Q: The target is a ribosomal protein eL8/eL30/eS12/Gadd45 domain-containing protein from Lactobacillaceae.

Target sequence: MTNQEKAQQLLGLVRRAGQLTTGEQFTLASIRDRSAKLVILANDASDNTLKQFRDKTASYQISLDETFTKADLSAAIGMKRTVVAIKDAGFADKLKALLS

Starting nanobody, numbered sequentially along the chain: QVQLVESGGGLVQAGGSLRLSCAASGFTFSNYYMAWFRRAPGKEREFVAAINVAEGDTYYADSVKGRFTISRDHAKNTVSLQMNSLRPEDTAVYYCAAFPIYGDDYDSGDDYGYWGQGTRVTVSA

Here is the predicted structure of the unmutated complex.
Amino acid sequence: MTNQEKAQQLLGLVRRAGQLTTGEQFTLASIRDRSAKLVILANDASDNTLKQFRDKTASYQISLDETFTKADLSAAIGMKRTVVAIKDAGFADKLKALLS
Amino acid sequence: QVQLVESGGGLVQAGGSLRLSCAASGFTFSNYYMAWFRRAPGKEREFVAAINVAEGDTYYADSVKGRFTISRDHAKNTVSLQMNSLRPEDTAVYYCAAFPIYGDDYDSGDDYGYWGQGTRVTVSA
Repeated sequence: MTNQEKAQQLLGLVRRAGQLTTGEQFTLASIRDRSAKLVILANDASDNTLKQFRDKTASYQISLDETFTKADLSAAIGMKRTVVAIKDAGFADKLKALLS
Repeated sequence: QVQLVESGGGLVQAGGSLRLSCAASGFTFSNYYMAWFRRAPGKEREFVAAINVAEGDTYYADSVKGRFTISRDHAKNTVSLQMNSLRPEDTAVYYCAAFPIYGDDYDSGDDYGYWGQGTRVTVSA
């Protein structure tokens, strides 16, 4: 499997392990309180959404990944989402390594 | 019918070791992540370790990295957790879990997947 395919499978486990925050408002909150360890943002989100999360993660120094389309991210986690956050540092580190 | 049966829990002194085992039946073992979670008294369930059974990739929570090792045995359909350098904060009920590798249209909560009934680990000071 490619590293991107491995990351998609790992995202499924992250969700099942209860370590995934989903939805724009919950993800923004997790950036502000620094519980987010990695934010994954669909690269085909609207310009407003892209700017919002790029600015917010930069401001709070939270890692941001834009490798996946909305379709790929949604398939990996089994629910329709434009942005998610990883709450667990171990999962976040593995995902960052796969997606770098 | 899917069954996950944990064993190997018990009482151990700090600095000691235990090996937990999880016997799995009723599904194709290699299509799953196998994982260990734990729940301490009064706390939420937390992730401990996982293994991709087919590929052998392993994943660990920061709190156990370097001390715990997850492994699998394809012939016996078991996953094990070797727990070394145990600390009192490792005291918990440890649960074996199985999650499908490929995503489905499941609409489930945090307990999605198959779960064992748990085995208690107590680490005394």

A: All structures and effects of substitutions here are computed predictions, not measurements.

Q: Quick check on binder Tyr32 to Asp, Tyr33 to Phe and Ile101 to Tyr: gain, loss, or wash?

A: A large predicted loss. Originally, Tyr33 hydrogen-bonds to the backbone of target Gln9 and Leu10, and Ile101 rests against that glutamine. The variant has no reliable placement, so contacts cannot identify the cause. The start remains the reference, the design to beat.

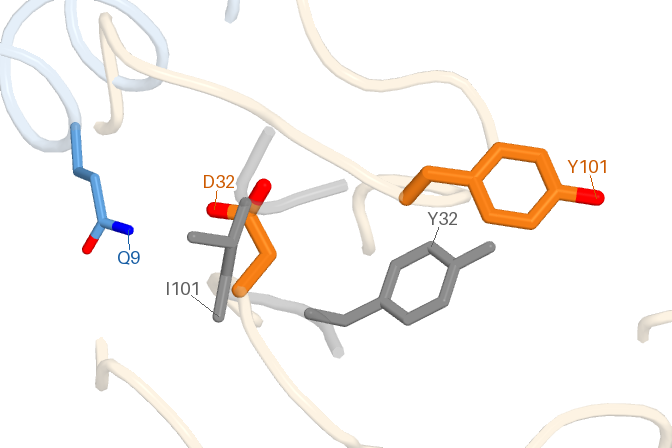
Ile101 to Tyr and Tyr32 to Asp near target Gln9, with old side chains gray, new ones orange and target residues blue. Only one of the repeated predictions is pictured each time, with dashes for its possible hydrogen bonds; only those that persist from model to model count as bonds in the text.

Q: Suppose Phe29 to Ile, Tyr33 to Phe and Asn52 to Gln are introduced. What happens to binding?

A: It likely improves, and this becomes the reference. Asn52 only grazes target Gln9, whereas the longer Gln52 hydrogen-bonds to it, a plausible source of the gain. Phe33 gives up the tyrosine's hydrogen bonding but still lies against target Gln9 and Leu13. Position 29 makes no lasting contact either way.

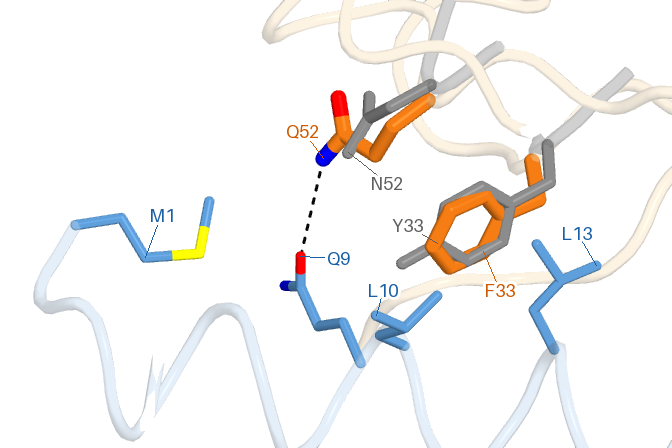
Tyr33 to Phe and Asn52 to Gln, with target Gln9, Leu10 and Leu13.

Q: Is the variant with Phe99 to Tyr, Tyr102 to Thr and Asp104 to Thr an improvement?

A: No, a predicted regression. In the reference, Phe99 of the CDR3 loop sits against target Leu13 and Arg16, while the other two hardly reach the target. A hydroxyl may be unwelcome beside leucine, but the variant's position is too uncertain to tell.

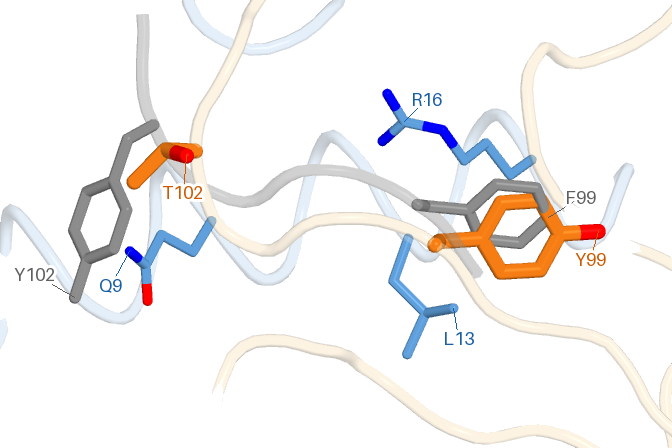
Phe99 to Tyr and Tyr102 to Thr, with target Gln9, Leu13 and Arg16.

Q: Say what Gln52 to Asp, Tyr106 to Asp and Asp110 to Phe do to the interaction.

A: They are predicted to loosen it. Neither new aspartate holds a contact, and the hydrogen bond to target Gln9 disappears. Phe110 does settle against target Arg15, Ile77 and Gly78, with its backbone bonding to Arg16, but apparently cannot make up the difference.

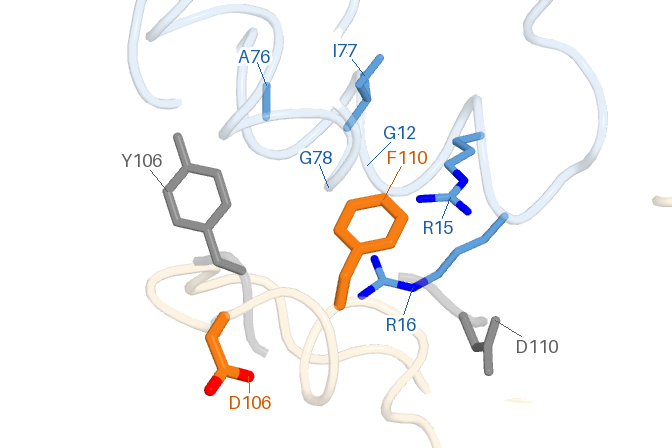
Tyr106 to Asp and Asp110 to Phe, with target Arg15, Arg16, Ile77 and Gly78.

Q: And just Gln52 to Asp with Tyr106 to Asp: gain, loss, or wash?

A: A large computed loss, with no dependable binding position. This differs from the previous variant only in lacking Phe110, so that ring seems to cushion the damage, probably through its added packing.

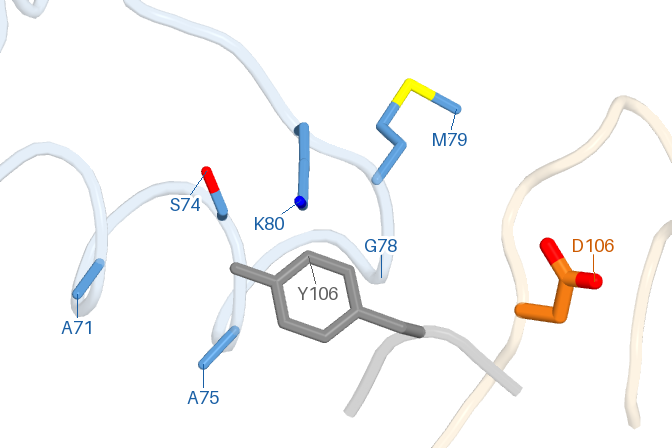
Tyr106 to Asp, with target Ser74, Ala75, Gly78 and Met79.

Q: What would Pro100 to Arg and Ile101 to Tyr do to binding?

A: It would likely improve greatly, and both carry forward into the reference. Where Ile101 meets only target Gln9, Tyr101 spans target Gln8, Gln9 and Ala75 and hydrogen-bonds to Gln8. The Arg100 backbone and binder Tyr102 now bond to target Arg16, and binder Asp57 forms a salt bridge with target Lys6. The larger ring and removal of proline may help CDR3 settle, though their effects are not separated.

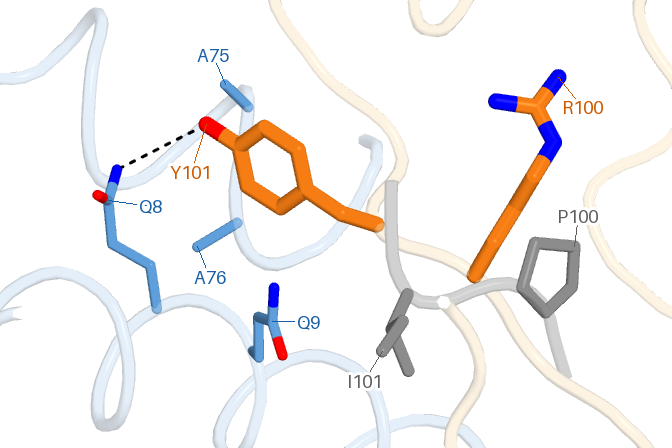
Ile101 to Tyr and Pro100 to Arg, with target Gln8, Gln9, Ala75 and Ala76.

Q: Do Phe33 to Ile, Tyr59 to Phe and Tyr106 to His improve on that?

A: No, modelled binding regresses. Ile33 keeps the same neighbours, and Phe59 trades target Leu13 for Phe91. Tyr106 now covers target Ser74, Gly78, Met79 and Lys80, a patch the smaller histidine only skims. That may contribute, as may the loss of binder Phe37's contact with target Ala17.

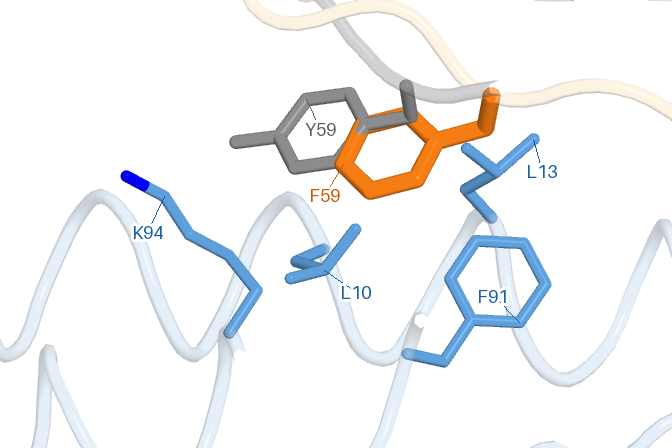
Tyr59 to Phe, with target Leu10, Leu13, Phe91 and Lys94.

Q: How do Phe99 to Leu, Tyr101 to Glu and Asp104 to Tyr affect the interaction?

A: They loosen it sharply in the prediction, leaving no trustworthy arrangement. The rings that lie against target Leu13, Arg16, Gln8 and Ala75 are gone, and glutamate may put a charge where it is costly to bury.

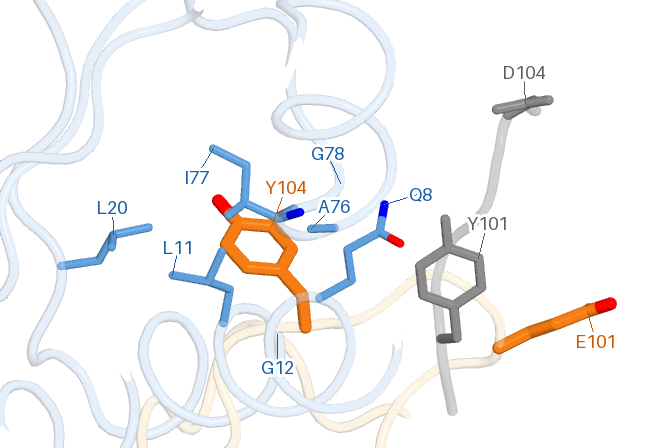
Tyr101 to Glu and Asp104 to Tyr, with target Gln8, Gly12, Ala76 and Ile77.

Q: Glu55 to Trp, Gly103 to Phe and Tyr106 to Gln: gain, loss, or wash?

A: A predicted loss. Trp55 still touches target Met1 but lacks glutamate's hydrogen bond there and its salt bridge to target Lys6. Gly103's backbone bond to target Ala75 gives way to Phe103 packing against target Arg16, Ile77 and Gly78. The binder shifts and Gln106 disengages, so the added bulk seems a poor exchange.

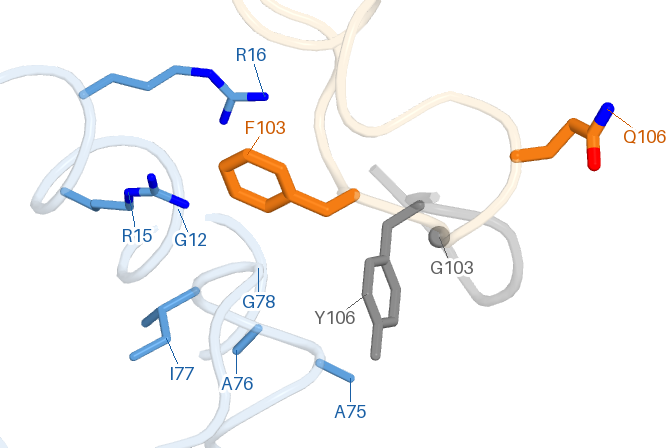
Gly103 to Phe and Tyr106 to Gln, with target Arg16, Ala75, Ile77 and Gly78.

Q: Suppose Phe33 to Tyr, Gln52 to Asn and Arg100 to Pro restore those starting residues. What happens?

A: Binding probably weakens a great deal. The shorter Asn52 loses the bond to target Gln9, and binder Tyr101, though unchanged, loses its bond to target Gln8 and its contact with Ala75. It appears to depend on its surroundings. Pro100 keeps the backbone bond to target Arg16, so that bond does not require arginine.

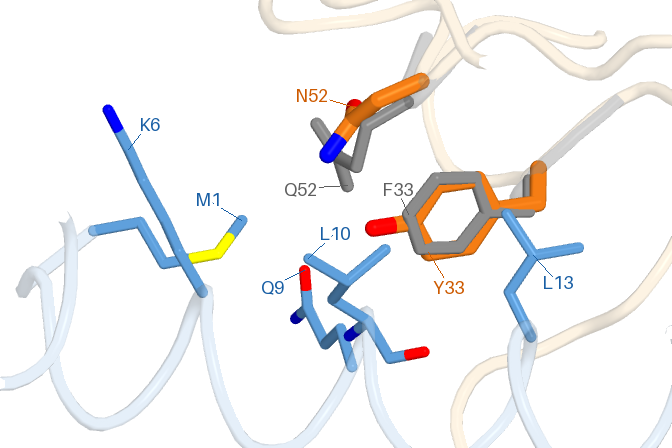
Phe33 to Tyr and Gln52 to Asn, with target Lys6, Gln9, Leu10 and Leu13.

Q: Does the variant with Asp57 to Leu, Asp104 to Asn and Tyr106 to Pro bind better?

A: No, it is predicted to be much worse. Neutral Leu57 cannot form the salt bridge to target Lys6, and Pro106 retains only target Gly78 from the tyrosine's patch. Either could matter. Position 104 just brushes target Ala75 before and after.

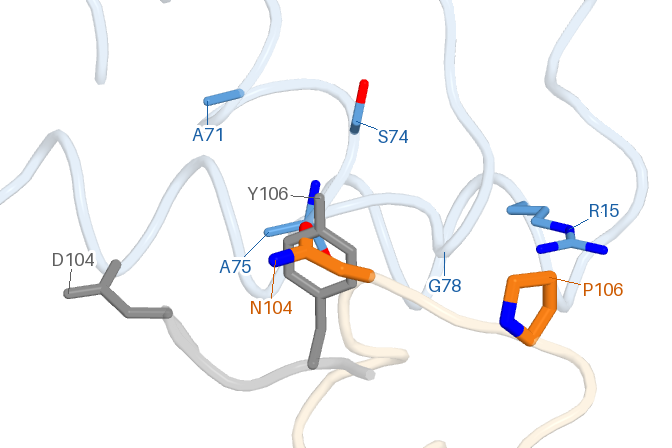
Tyr106 to Pro and Asp104 to Asn, with target Ser74, Ala75 and Gly78.

Q: Say what Ala50 to Phe, Tyr102 to Thr and Tyr106 to His do.

A: They greatly loosen the modelled interaction, and the binder cannot be placed with confidence. Ala50 already touches target Leu13, so a ring may not fit there. Threonine also seems too short to replace Tyr102 across target Arg16, Ile77 and Gly78.

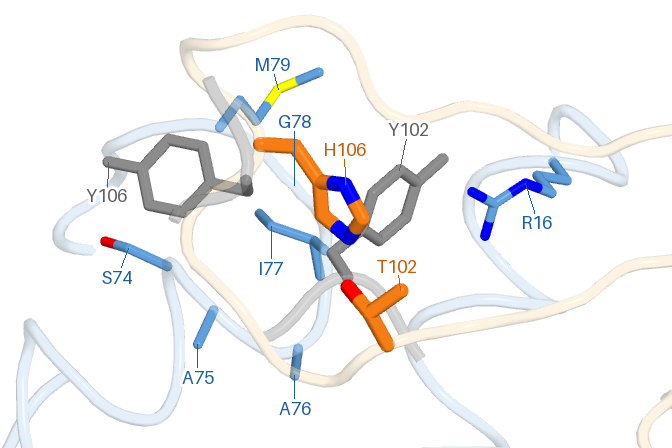
Tyr106 to His and Tyr102 to Thr, with target Arg16, Ser74, Ile77 and Gly78.

Q: Quick check on Tyr102 to Gly, Ser108 to Gly and Tyr112 to Phe: gain, loss, or wash?

A: A computed loss. Both tyrosines take part in hydrogen bonds with target Arg16, and neither replacement does. The binder shifts, also losing bonds to target Lys6 and Gln8, which suggests that holding the arginine helps orient it. Position 108 has no stable contact in either form.

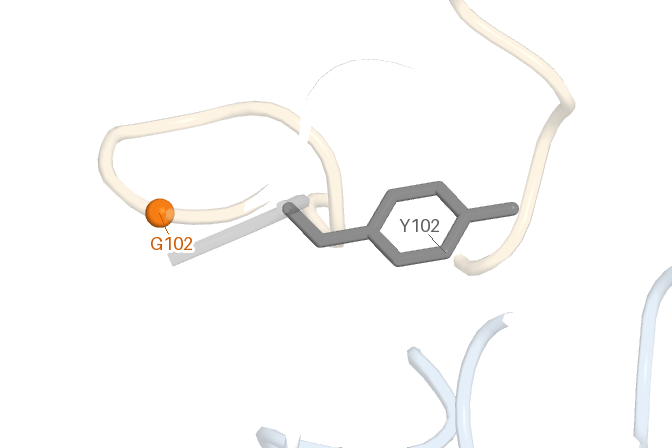
Tyr102 to Gly, with no target residue near enough to be drawn.

Q: What would happen with Phe33 to Tyr, Asp57 to Glu and Tyr101 to Phe?

A: Binding would probably weaken severely, conservative as these look. Phe101 still lies against target Gln8 but has no hydroxyl to bond with it. Glu57 pairs with target Lys94 instead of Lys6. Tyr33 keeps the same packing, yet binder Gln52 loses its bond to target Gln9. Precise polar geometry seems to matter.

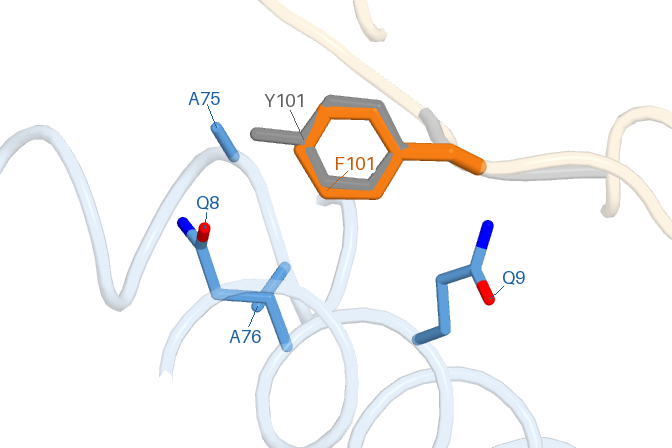
Tyr101 to Phe, with target Gln8, Gln9, Ala75 and Ala76.

Q: Are Ala50 to Leu, Gln52 to Thr and Tyr101 to Val an improvement?

A: No, a large predicted regression, without a credible bound arrangement. Leu50 may crowd target Leu13, while the shorter Thr52 and nonpolar Val101 would be expected to forfeit the bonds to target Gln9 and Gln8.

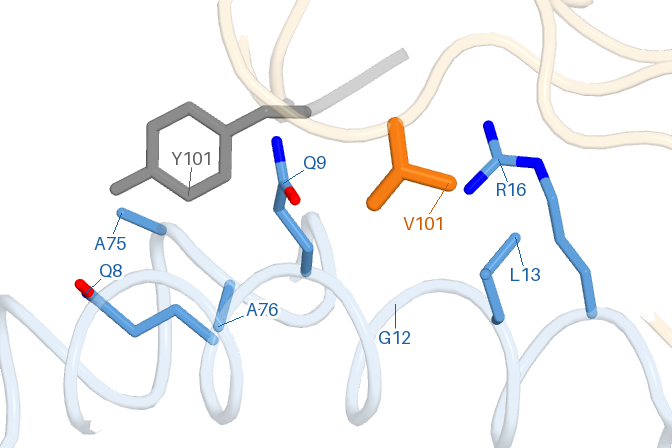
Tyr101 to Val, with target Gln8, Gln9, Ala75 and Ala76.

Q: What do Phe33 to Leu, Gly103 to Ala and Tyr112 to Phe do to the interaction?

A: They are expected to loosen it considerably. Leu33 no longer reaches target Leu10, Ala103 loses the backbone bond to target Ala75, and Phe112 loses the bond to target Arg16. Both replacements tried for Gly103 lack its bond, hinting that the loop needs glycine's small size or flexibility.

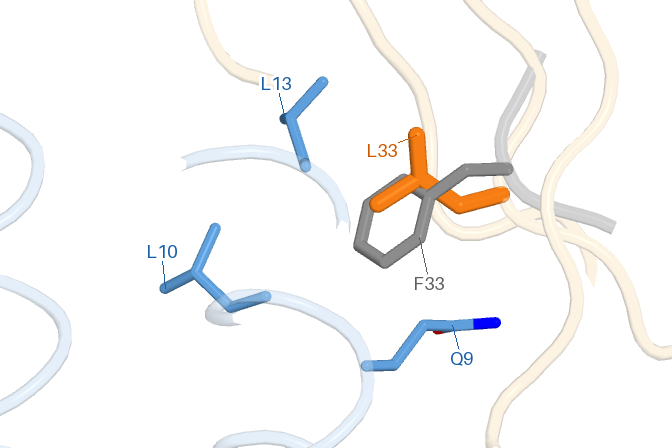
Phe33 to Leu, with target Gln9, Leu10 and Leu13.

Q: Tyr32 to Asp, Asp107 to Ser and Ser108 to Gly: gain, loss, or wash?

A: A predicted gain, making this the reference. Tyr32 has no steady partner, whereas Asp32 touches and hydrogen-bonds to target Gln9, whose amide suits a carboxylate. Positions 107 and 108 make no lasting contact but may adjust the loop: binder Tyr101 adds target Ala76, and binder Tyr102 adds target Gly12 and Arg15. No single substitution can be credited.

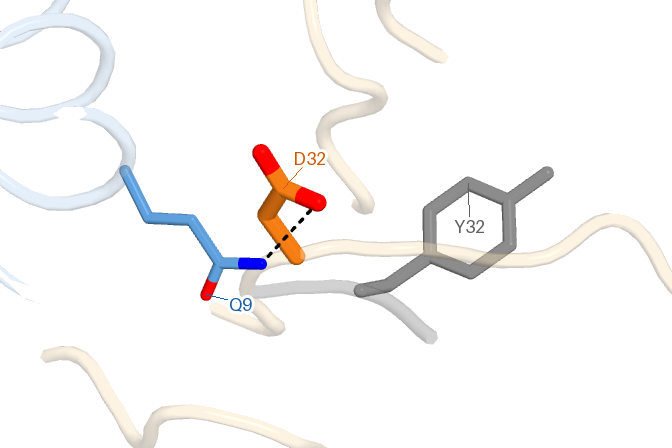
Tyr32 to Asp, with target Gln9.

Q: Which design is best overall?

A: This last reference, which has a confidently modelled interface and is predicted to bind far better than the start. It carries Phe29 to Ile, Tyr32 to Asp, Tyr33 to Phe, Asn52 to Gln, Pro100 to Arg, Ile101 to Tyr, Asp107 to Ser and Ser108 to Gly.

Final sequence: QVQLVESGGGLVQAGGSLRLSCAASGFTISNDFMAWFRRAPGKEREFVAAIQVAEGDTYYADSVKGRFTISRDHAKNTVSLQMNSLRPEDTAVYYCAAFRYYGDDYSGGDDYGYWGQGTRVTVSA

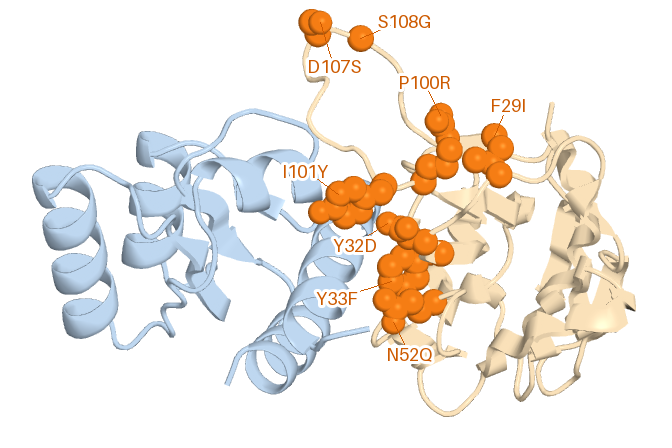
The whole final complex, target pale blue and binder pale orange, with side chains that differ from the start as orange spheres.

Q: What does this target want from a binder?

A: The predictions favor a nonpolar face over the target helix bearing Leu10, Leu13 and Ala17, supplied by binder Phe33, Phe37, Phe47, Tyr59, Phe99 and a small Ala50. Around it they favor polar partners of the right reach: binder Asp32 and Gln52 for target Gln9, the hydroxyl of binder Tyr101 for target Gln8, and an acidic residue such as binder Glu55 for target Lys6. In CDR3, Tyr102 and Tyr112 hold target Arg16, Gly103 bonds to the backbone of target Ala75, and Tyr106 covers the target loop from Gly78 to Lys80.

They disfavor shrinking the CDR3 rings, enlarging binder positions 50 or 103, shortening Gln52 and removing the acids at 55 or 57, although all of this comes from combined substitutions. Context also counts: binder Asp32, Phe33 and Tyr101 fare badly together in the starting design, yet all belong to the best predicted one.